# Editing a minibinder against an Oomycota 10 kDa chaperonin

Target, the 10 kDa chaperonin from Oomycota: MSSLRKLVPFGNRVLVKRFEAVAKTASGIYLPDAESKQQNEGEVVAVGPGARAPDGTLIPAQSAVGDKVLLPEYGGSSVKLGDKELFLFRDEDILGKLE

Starting minibinder: SSRVEELLERIRGIEGISEHDAQDAVDFFEHLKKNVEEYDREDVKAYVTVEAKFLDGASPKNKKRFVELAKQAVDAIFNQ

Backbone model:
């Protein structure tokens, strides 16, 4: 857990742990399912330093570690770190914060 | 290590990788050096491969070159 929070993504990328579909779409059965929209929510586990403006100024990511976020259906790239599957997104592609 | 520094300089020289992207990579490898015991070697290699997809200025050939050099830098850090 703590090691995942220490990883620093490049630039404006954020690492997100997607919530499991079973917890949200459950009709009582665990099922990995590509069509589940409930897998479009997750928690930010690491945040990069931000993007650079044309003048070189650092623009920090809007997301923060611990934020619960709504994710696009596509656009994330899966990464396995330890036993955990995480997803790398550009901060600007995060659809919104939850709660 | 001088091997890691050599590899990072070669990464900076890849056409299409901006100075900003190169600095982000350097910062990542500095983090990795300080925290190597927190990570699995193959996981970090997979991670840098995914990050290459976000190097928007680089051609596919140069993204592949980045991955090759980055994986070597990972190995150099873990082998120390």
């Amino acid at each position: 857990m703590s090691s995942l929070r220490k990883l620093v993504p490049f630039g404006n990328r954020v690492l997100v742990k997607r919530f499991e579909a079973v917890a949200k779409t459950a009709s009582g059965i665990y099922l990995p399912d590509a069509e589940s929209k409930q897998q479009n929510e997750g928690e930010v586990v690491a945040v990069g330093p931000g993007a650079r403006a044309p003048d070189g100024t650092l623009i920090p990511a809007q997301s923060a570690v611990g934020d619960k976020v709504l994710l696009p259906e596509y656009g994330g790239s899966s990464v396995k770190l330890g036993d955990k599957e995480l997803f790398l997104f550009r901060d600007e592609d995060i659809l919104g914060k939850l709660e | 290590s001088s091997r890691v520094e050599e590899l990072l300089e070669r990464i900076r020289g890849i056409e299409g990788i901006s100075e900003h992207d190169a600095q982000d990579a350097v910062d990542f490898f500095e983090h990795l050096k300080k925290n190597v015991e927190e990570y699995d070697r193959e996981d970090v290699k997979a991670y840098v491969t995914v990050e290459a997809k976000f190097l928007d200025g680089a051609s596919p050939k140069n993204k592949k070159r980045f991955v090759e050099l980055a994986k070597q830098a990972v190995d150099a850090i873990f082998n120390q």

All structures and binding effects here were computed rather than measured, and they may be mistaken.

## Helices 2 and 3 at the target's F10 loop

A to Y at position 25, in the binder's helix 2, left predicted binding about unchanged from the starting design, which served as the reference. The tyrosine lay against the target's F10, as the alanine had, but the pose shifted. Binder D40 and D43 formed salt bridges with the target's R5, while binder D24 and E51 lost hydrogen bonds to the target's backbone. These gains and losses may have cancelled, and the edit was not kept.

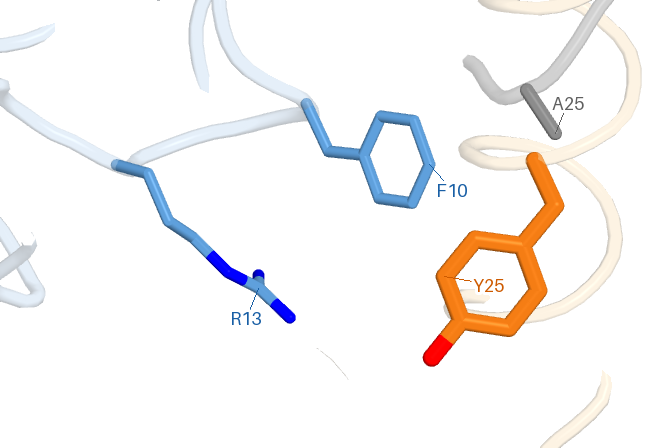
A to Y at position 25 near the target's F10 and R13, with the old side chain gray, the new one orange and target residues blue. Here and below, any dashes link polar atoms that lie close in one sampled model; the text counts only contacts that most of the models share.

Once E to D at position 38, Y to F at position 47 and F to H at position 66 were made, the modelled interaction stayed about level with the reference. In helix 2, the shorter D38 still touched the target's K6 but lost the salt bridge. In helix 3, F47 kept the target's L7 and L88 and exchanged L15 and V79 for P9 and F10, remaining among nonpolar side chains. In helix 4, H66 let go of the target's F10. The separate effects could not be told apart, and none of the edits was carried forward.

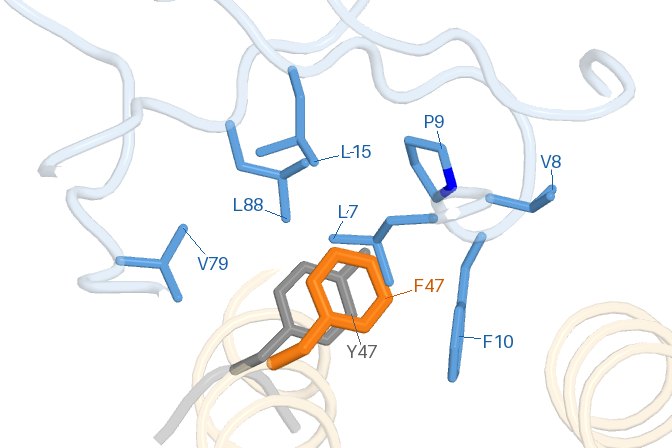
Y to F at position 47, with the target's L7, P9, F10, L15, V79 and L88.

The binder with D to E at position 21, F to Y at position 28 and Y to R at position 47 was expected to bind less avidly than the reference. In helix 2, E21 lost the aspartate's faint contact with the target's R13, and Y28 kept the target's F10 but not L7. R47 lay among the target's L7, L15 and L88, and binder D24 and E51 lost their hydrogen bonds to the target's backbone. Placing a charge among leucines was plausibly costly, though no variant tested that alone. The reference stood.

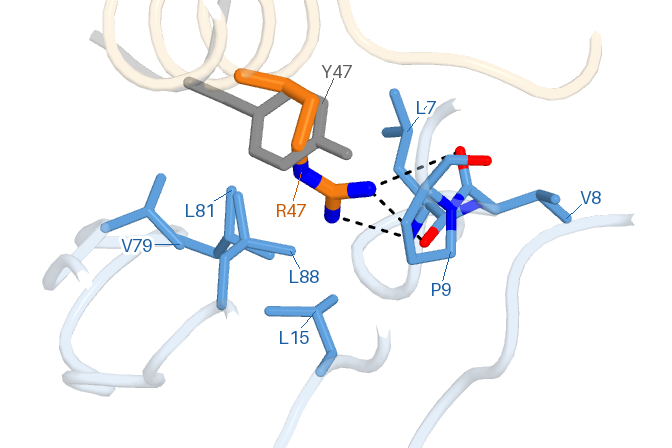
Y to R at position 47, with the target's L7, L15, V79 and L88.

## Helix 3 along the target's strands

With A to I at position 46, the computed interaction with the target was favoured. The alanine, in helix 3, had made no lasting contact, whereas the isoleucine just reached the target's V79, K80 and L81. A larger nonpolar side chain may have begun to fill a gap beside this strand. That touch was light, so changes elsewhere may also have mattered, including a new salt bridge from binder D27 to the target's R52. This variant became the reference.

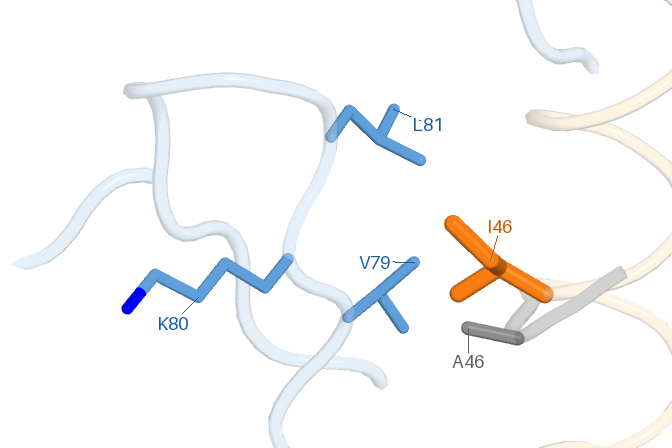
A to I at position 46, beside the target's V79, K80 and L81.

E to Y at position 51 was tried, and binding dropped sharply in the model. From helix 3, the glutamate had rested against the target's F10 and L88 and formed a salt bridge with its R13. The tyrosine touched F10 and R13 but had no charge to pair with the arginine, and binder F66 also came away from the target's F10. Losing the ion pair and accommodating a bulky ring probably both hurt. E51 was retained.

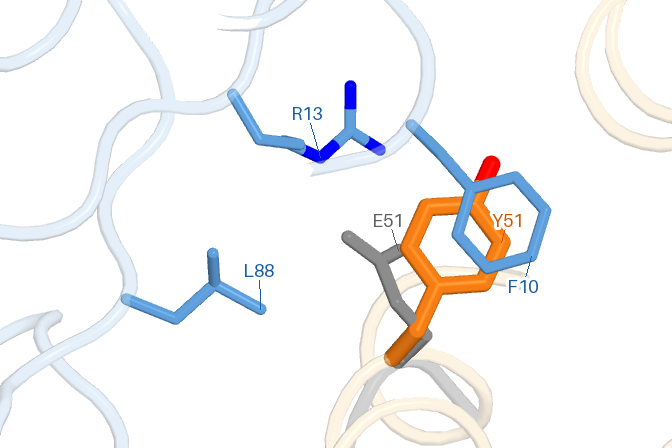
E to Y at position 51, with the target's F10, R13 and L88.

With V to F at position 50, predicted engagement with the target faded markedly. The valine, also in helix 3, had sat against the target's S77 and V79, and the phenylalanine met S78 and V79 instead. So small a change in contacts did not explain so large a loss. One possibility was that the ring was too big for the space between helix and strand. The valine stayed.

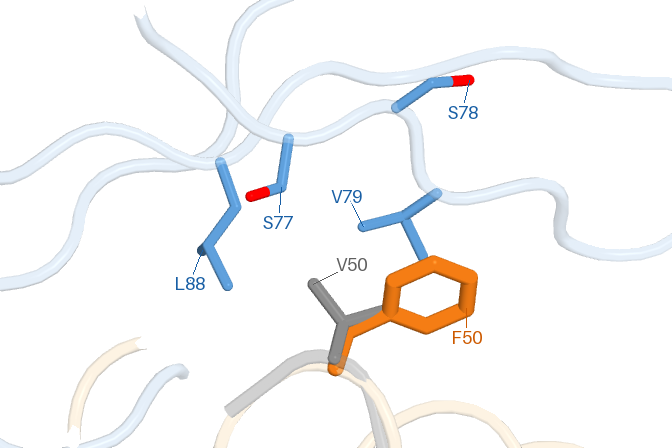
V to F at position 50, facing the target's S77, S78, V79 and L88.

D to N at position 43 made little difference to predicted binding. In the reference, this aspartate early in helix 3 had formed a salt bridge with the target's R5 and touched its L81. The asparagine, similar in size but neutral, kept only the L81 contact. The bridge therefore seemed to contribute little, as is common for ion pairs exposed to water. The edit was set aside.

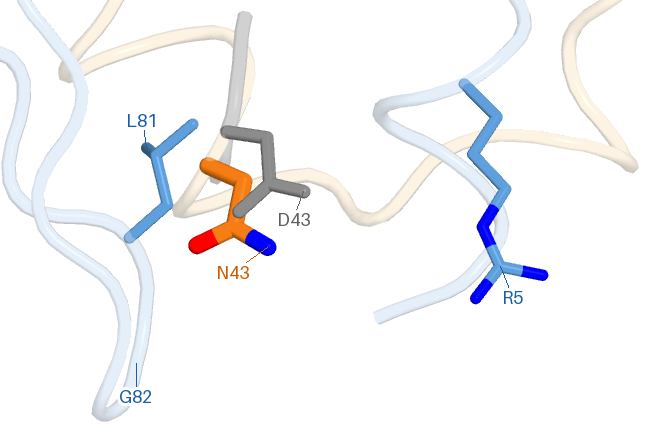
D to N at position 43, near the target's R5, L81 and G82.

## Around the target's F10 and R13

Once F to E at position 28 was made, the modelled interaction was severely undermined. The binder's phenylalanine had lain against the target's F10. The glutamate still reached F10, and the target's V8 too, but it put a carboxylate where an aromatic ring had covered nonpolar surface, which probably carried a heavy cost in lost hydration. The salt bridge from binder D27 to the target's R52 also disappeared, and a new one from binder D21 to the target's R13 did not compensate. F28 was retained.

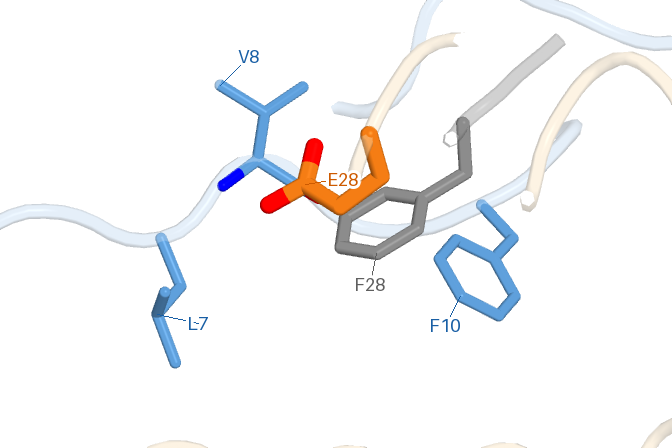
F to E at position 28, with the target's L7, V8 and F10.

The binder with Q to E at position 23, E to I at position 51 and F to H at position 54 was expected to bind far less avidly than the reference. It could not be placed reliably on the target, so its contacts were unknown. In the reference, Q23 in helix 2 had only grazed the target's R52, but E51 had paired with the target's R13, and F54 in helix 3 had covered the target's R13, L88, F89 and R90. Altering both of these helix 3 residues may have removed an anchor, although the blame could not be divided. All three edits were dropped.

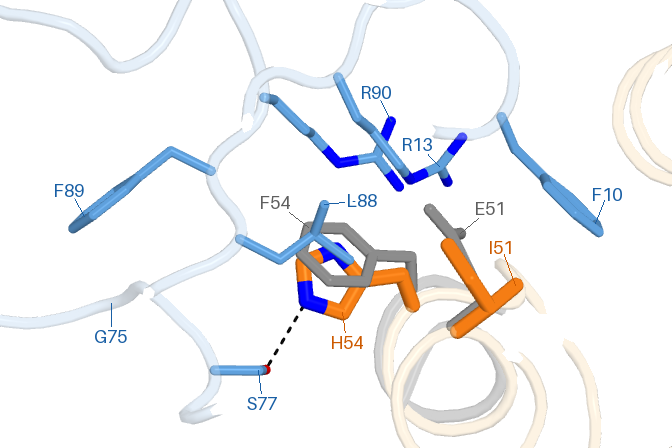
F to H at position 54 and E to I at position 51, with the target's F10, R13, L88, F89 and R90.

## The target's N-terminal stretch

With D to E at position 43, the computed interaction was favoured. The glutamate kept the target's L81 and gave up the salt bridge to R5, reaching instead to the target's S2 and hydrogen bonding with both the backbone and side chain of S3. The backbone of binder D40 also bonded to the target's S3. Since asparagine had changed little here, the extra length seemed the likeliest source of the gain. This variant became the reference, now carrying I46 and E43.

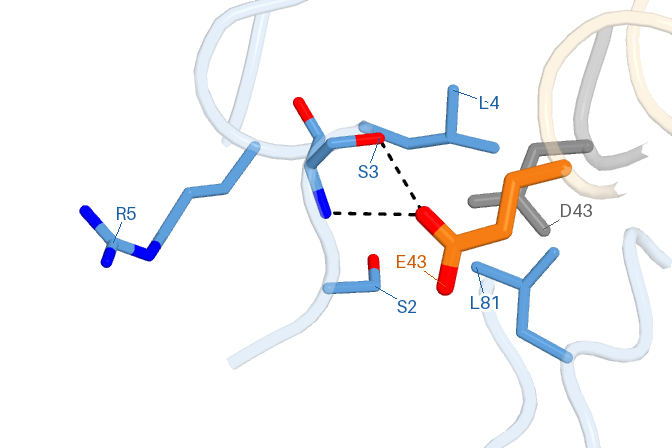
D to E at position 43, with the target's S2, S3, R5 and L81.

H to Q at position 20, H to E at position 31 and Y to L at position 47 were tried together, and binding rose in the model. In helix 2, Q20 turned a simple contact with the target's R52 into a hydrogen bond to its backbone, and E31 formed a salt bridge with the target's K6, where the histidine had touched V8. L47 lost the tyrosine's contact and hydrogen bond with the target's F10 but stayed against L7, P9 and L88, a suitably nonpolar setting. The backbones of binder E37 and E38 also gained hydrogen bonds with the target's R5 and K6, respectively. No single edit could be credited, and all three passed into the new reference.

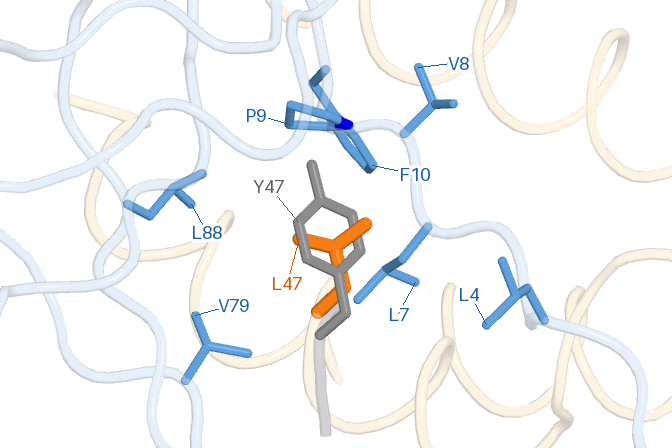
Y to L at position 47, with the target's L7, P9, F10 and L88.

With E to S at position 38, predicted engagement remained about steady. The serine lost the salt bridge to the target's K6 but still touched that residue and kept the backbone-to-backbone hydrogen bond with it. This suggested that the main chain mattered more here than the charge, perhaps because binder E31 already paired with the same lysine. The reference kept E38.

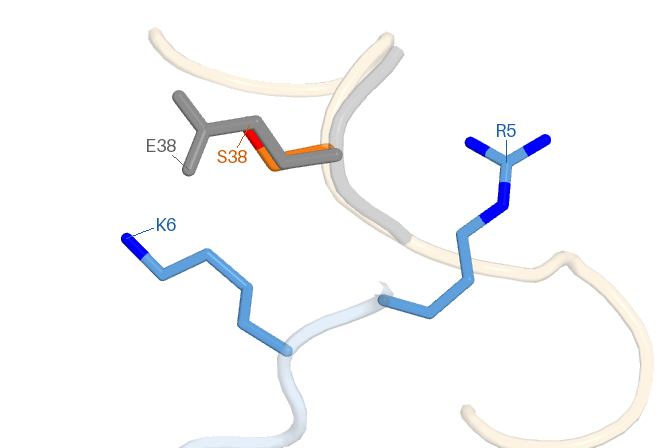
E to S at position 38, beside the target's R5 and K6.

D to N at position 40 left modelled binding essentially as it was. The aspartate, in the loop between the binder's helices 2 and 3, had leaned on the target's R5 without forming a salt bridge, and the asparagine only brushed it. With no ion pair to break, removing the charge apparently cost little. The edit was not adopted.

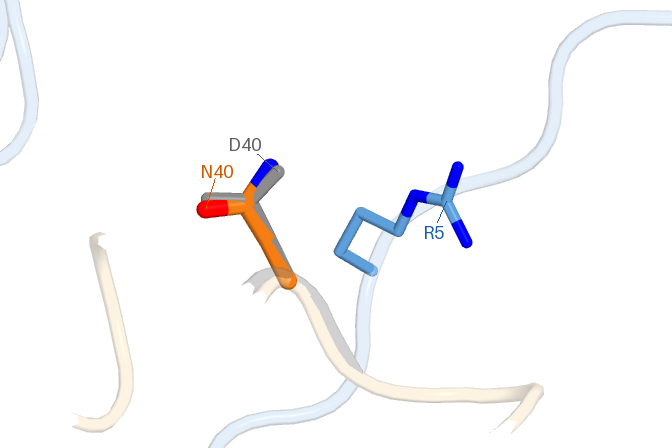
D to N at position 40, next to the target's R5.

Once N to D at position 35 was made, the predicted interaction was preserved much as in the reference. The asparagine, in helix 2, had scarcely reached the target's K6, whereas the aspartate formed a salt bridge with it. That lysine already had binder E31 and E38 as partners, so another acid probably had little to add. N35 stayed.

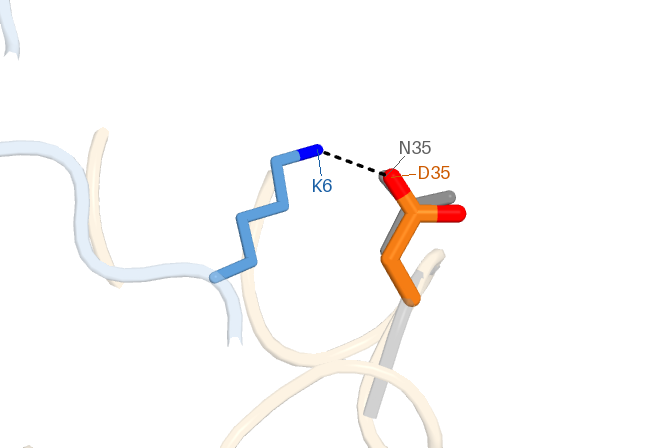
N to D at position 35, next to the target's K6.

## The target's R13 and R52

The binder with E to D at position 51 was expected to bind less avidly than the reference. The aspartate kept the glutamate's salt bridge to the target's R13, its hydrogen bond to the backbone of F10 and its contacts with F10 and L88. These contacts alone did not account for the decline, though the shorter side chain may have made them with poorer geometry. The loss was milder than the earlier one with tyrosine, consistent with both charge and length mattering. E51 again remained.

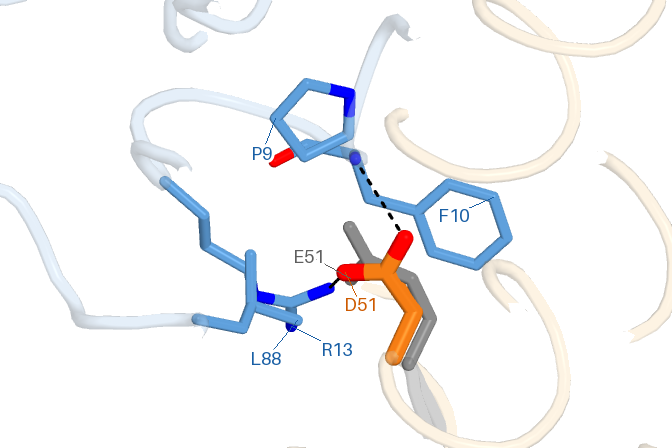
E to D at position 51, with the target's P9, F10, R13 and L88.

With Q to I at position 20, Y to F at position 39 and E to I at position 51, the computed interaction was strongly disfavoured. I20 lost the hydrogen bond to the backbone of the target's R52, and F39, in the loop after helix 2, kept the target's K6 but not L7. I51 still touched the target's F10 and L88 but could neither pair with R13 nor bond to the backbone. Binder D21 picked up a salt bridge with the target's R13, while binder F54 and F66 lost the target's R13 and F10, respectively. The other variants at position 51 made that edit a likely contributor, though it was not isolated here. The reference stood.

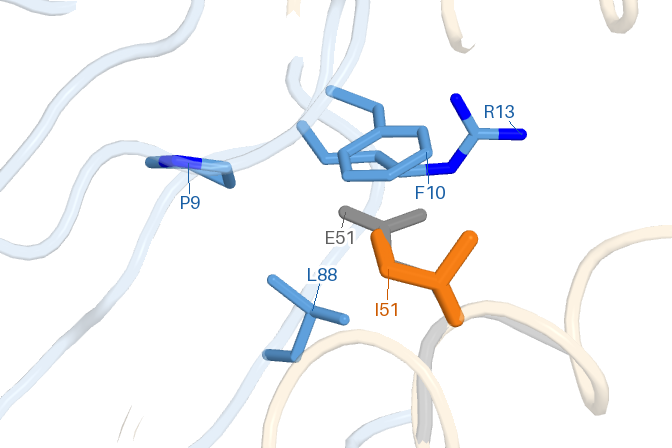
E to I at position 51, with the target's P9, F10, R13 and L88.

## What the target wants from a binder

The best design carried five edits: H to Q at position 20, H to E at position 31, D to E at position 43, A to I at position 46 and Y to L at position 47. It was predicted to bind far better than the starting design, with a confidently modelled interface.

Its sequence: SSRVEELLERIRGIEGISEQDAQDAVDFFEELKKNVEEYDREEVKILVTVEAKFLDGASPKNKKRFVELAKQAVDAIFNQ

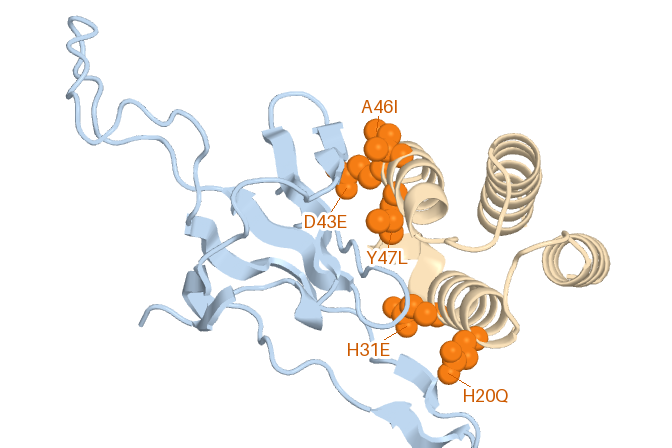
The whole final complex, with the target pale blue, the binder pale orange and the side chains that differ from the start shown as orange spheres.

The predictions favoured nonpolar cover for the target's F10 and the nearby L7, P9, V79, L81 and L88. On the binder, that meant phenylalanine at position 28, isoleucine rather than alanine at 46 and a compact valine at 50. Leucine at 47 and phenylalanine at 54 fitted the same picture, although those positions were only changed alongside others.

Among polar residues, the predictions most clearly favoured glutamate at binder position 51, paired with the target's R13 and bonded to the backbone of F10. Glutamate was also preferred at 43, though in the best design it lay against the target's L7 and L81 and no longer bonded to S3. Around the rim, binder Q20 and D27 met the target's R52, binder E31 its K6 and binder D56 its R90, with their individual worth untested. Charge at binder positions 35, 38 and 40 made little predicted difference.

The predictions argued against an acid at position 28, a bulky ring at 50, a shorter or uncharged side chain at 51 and, less certainly, a positive charge at 47.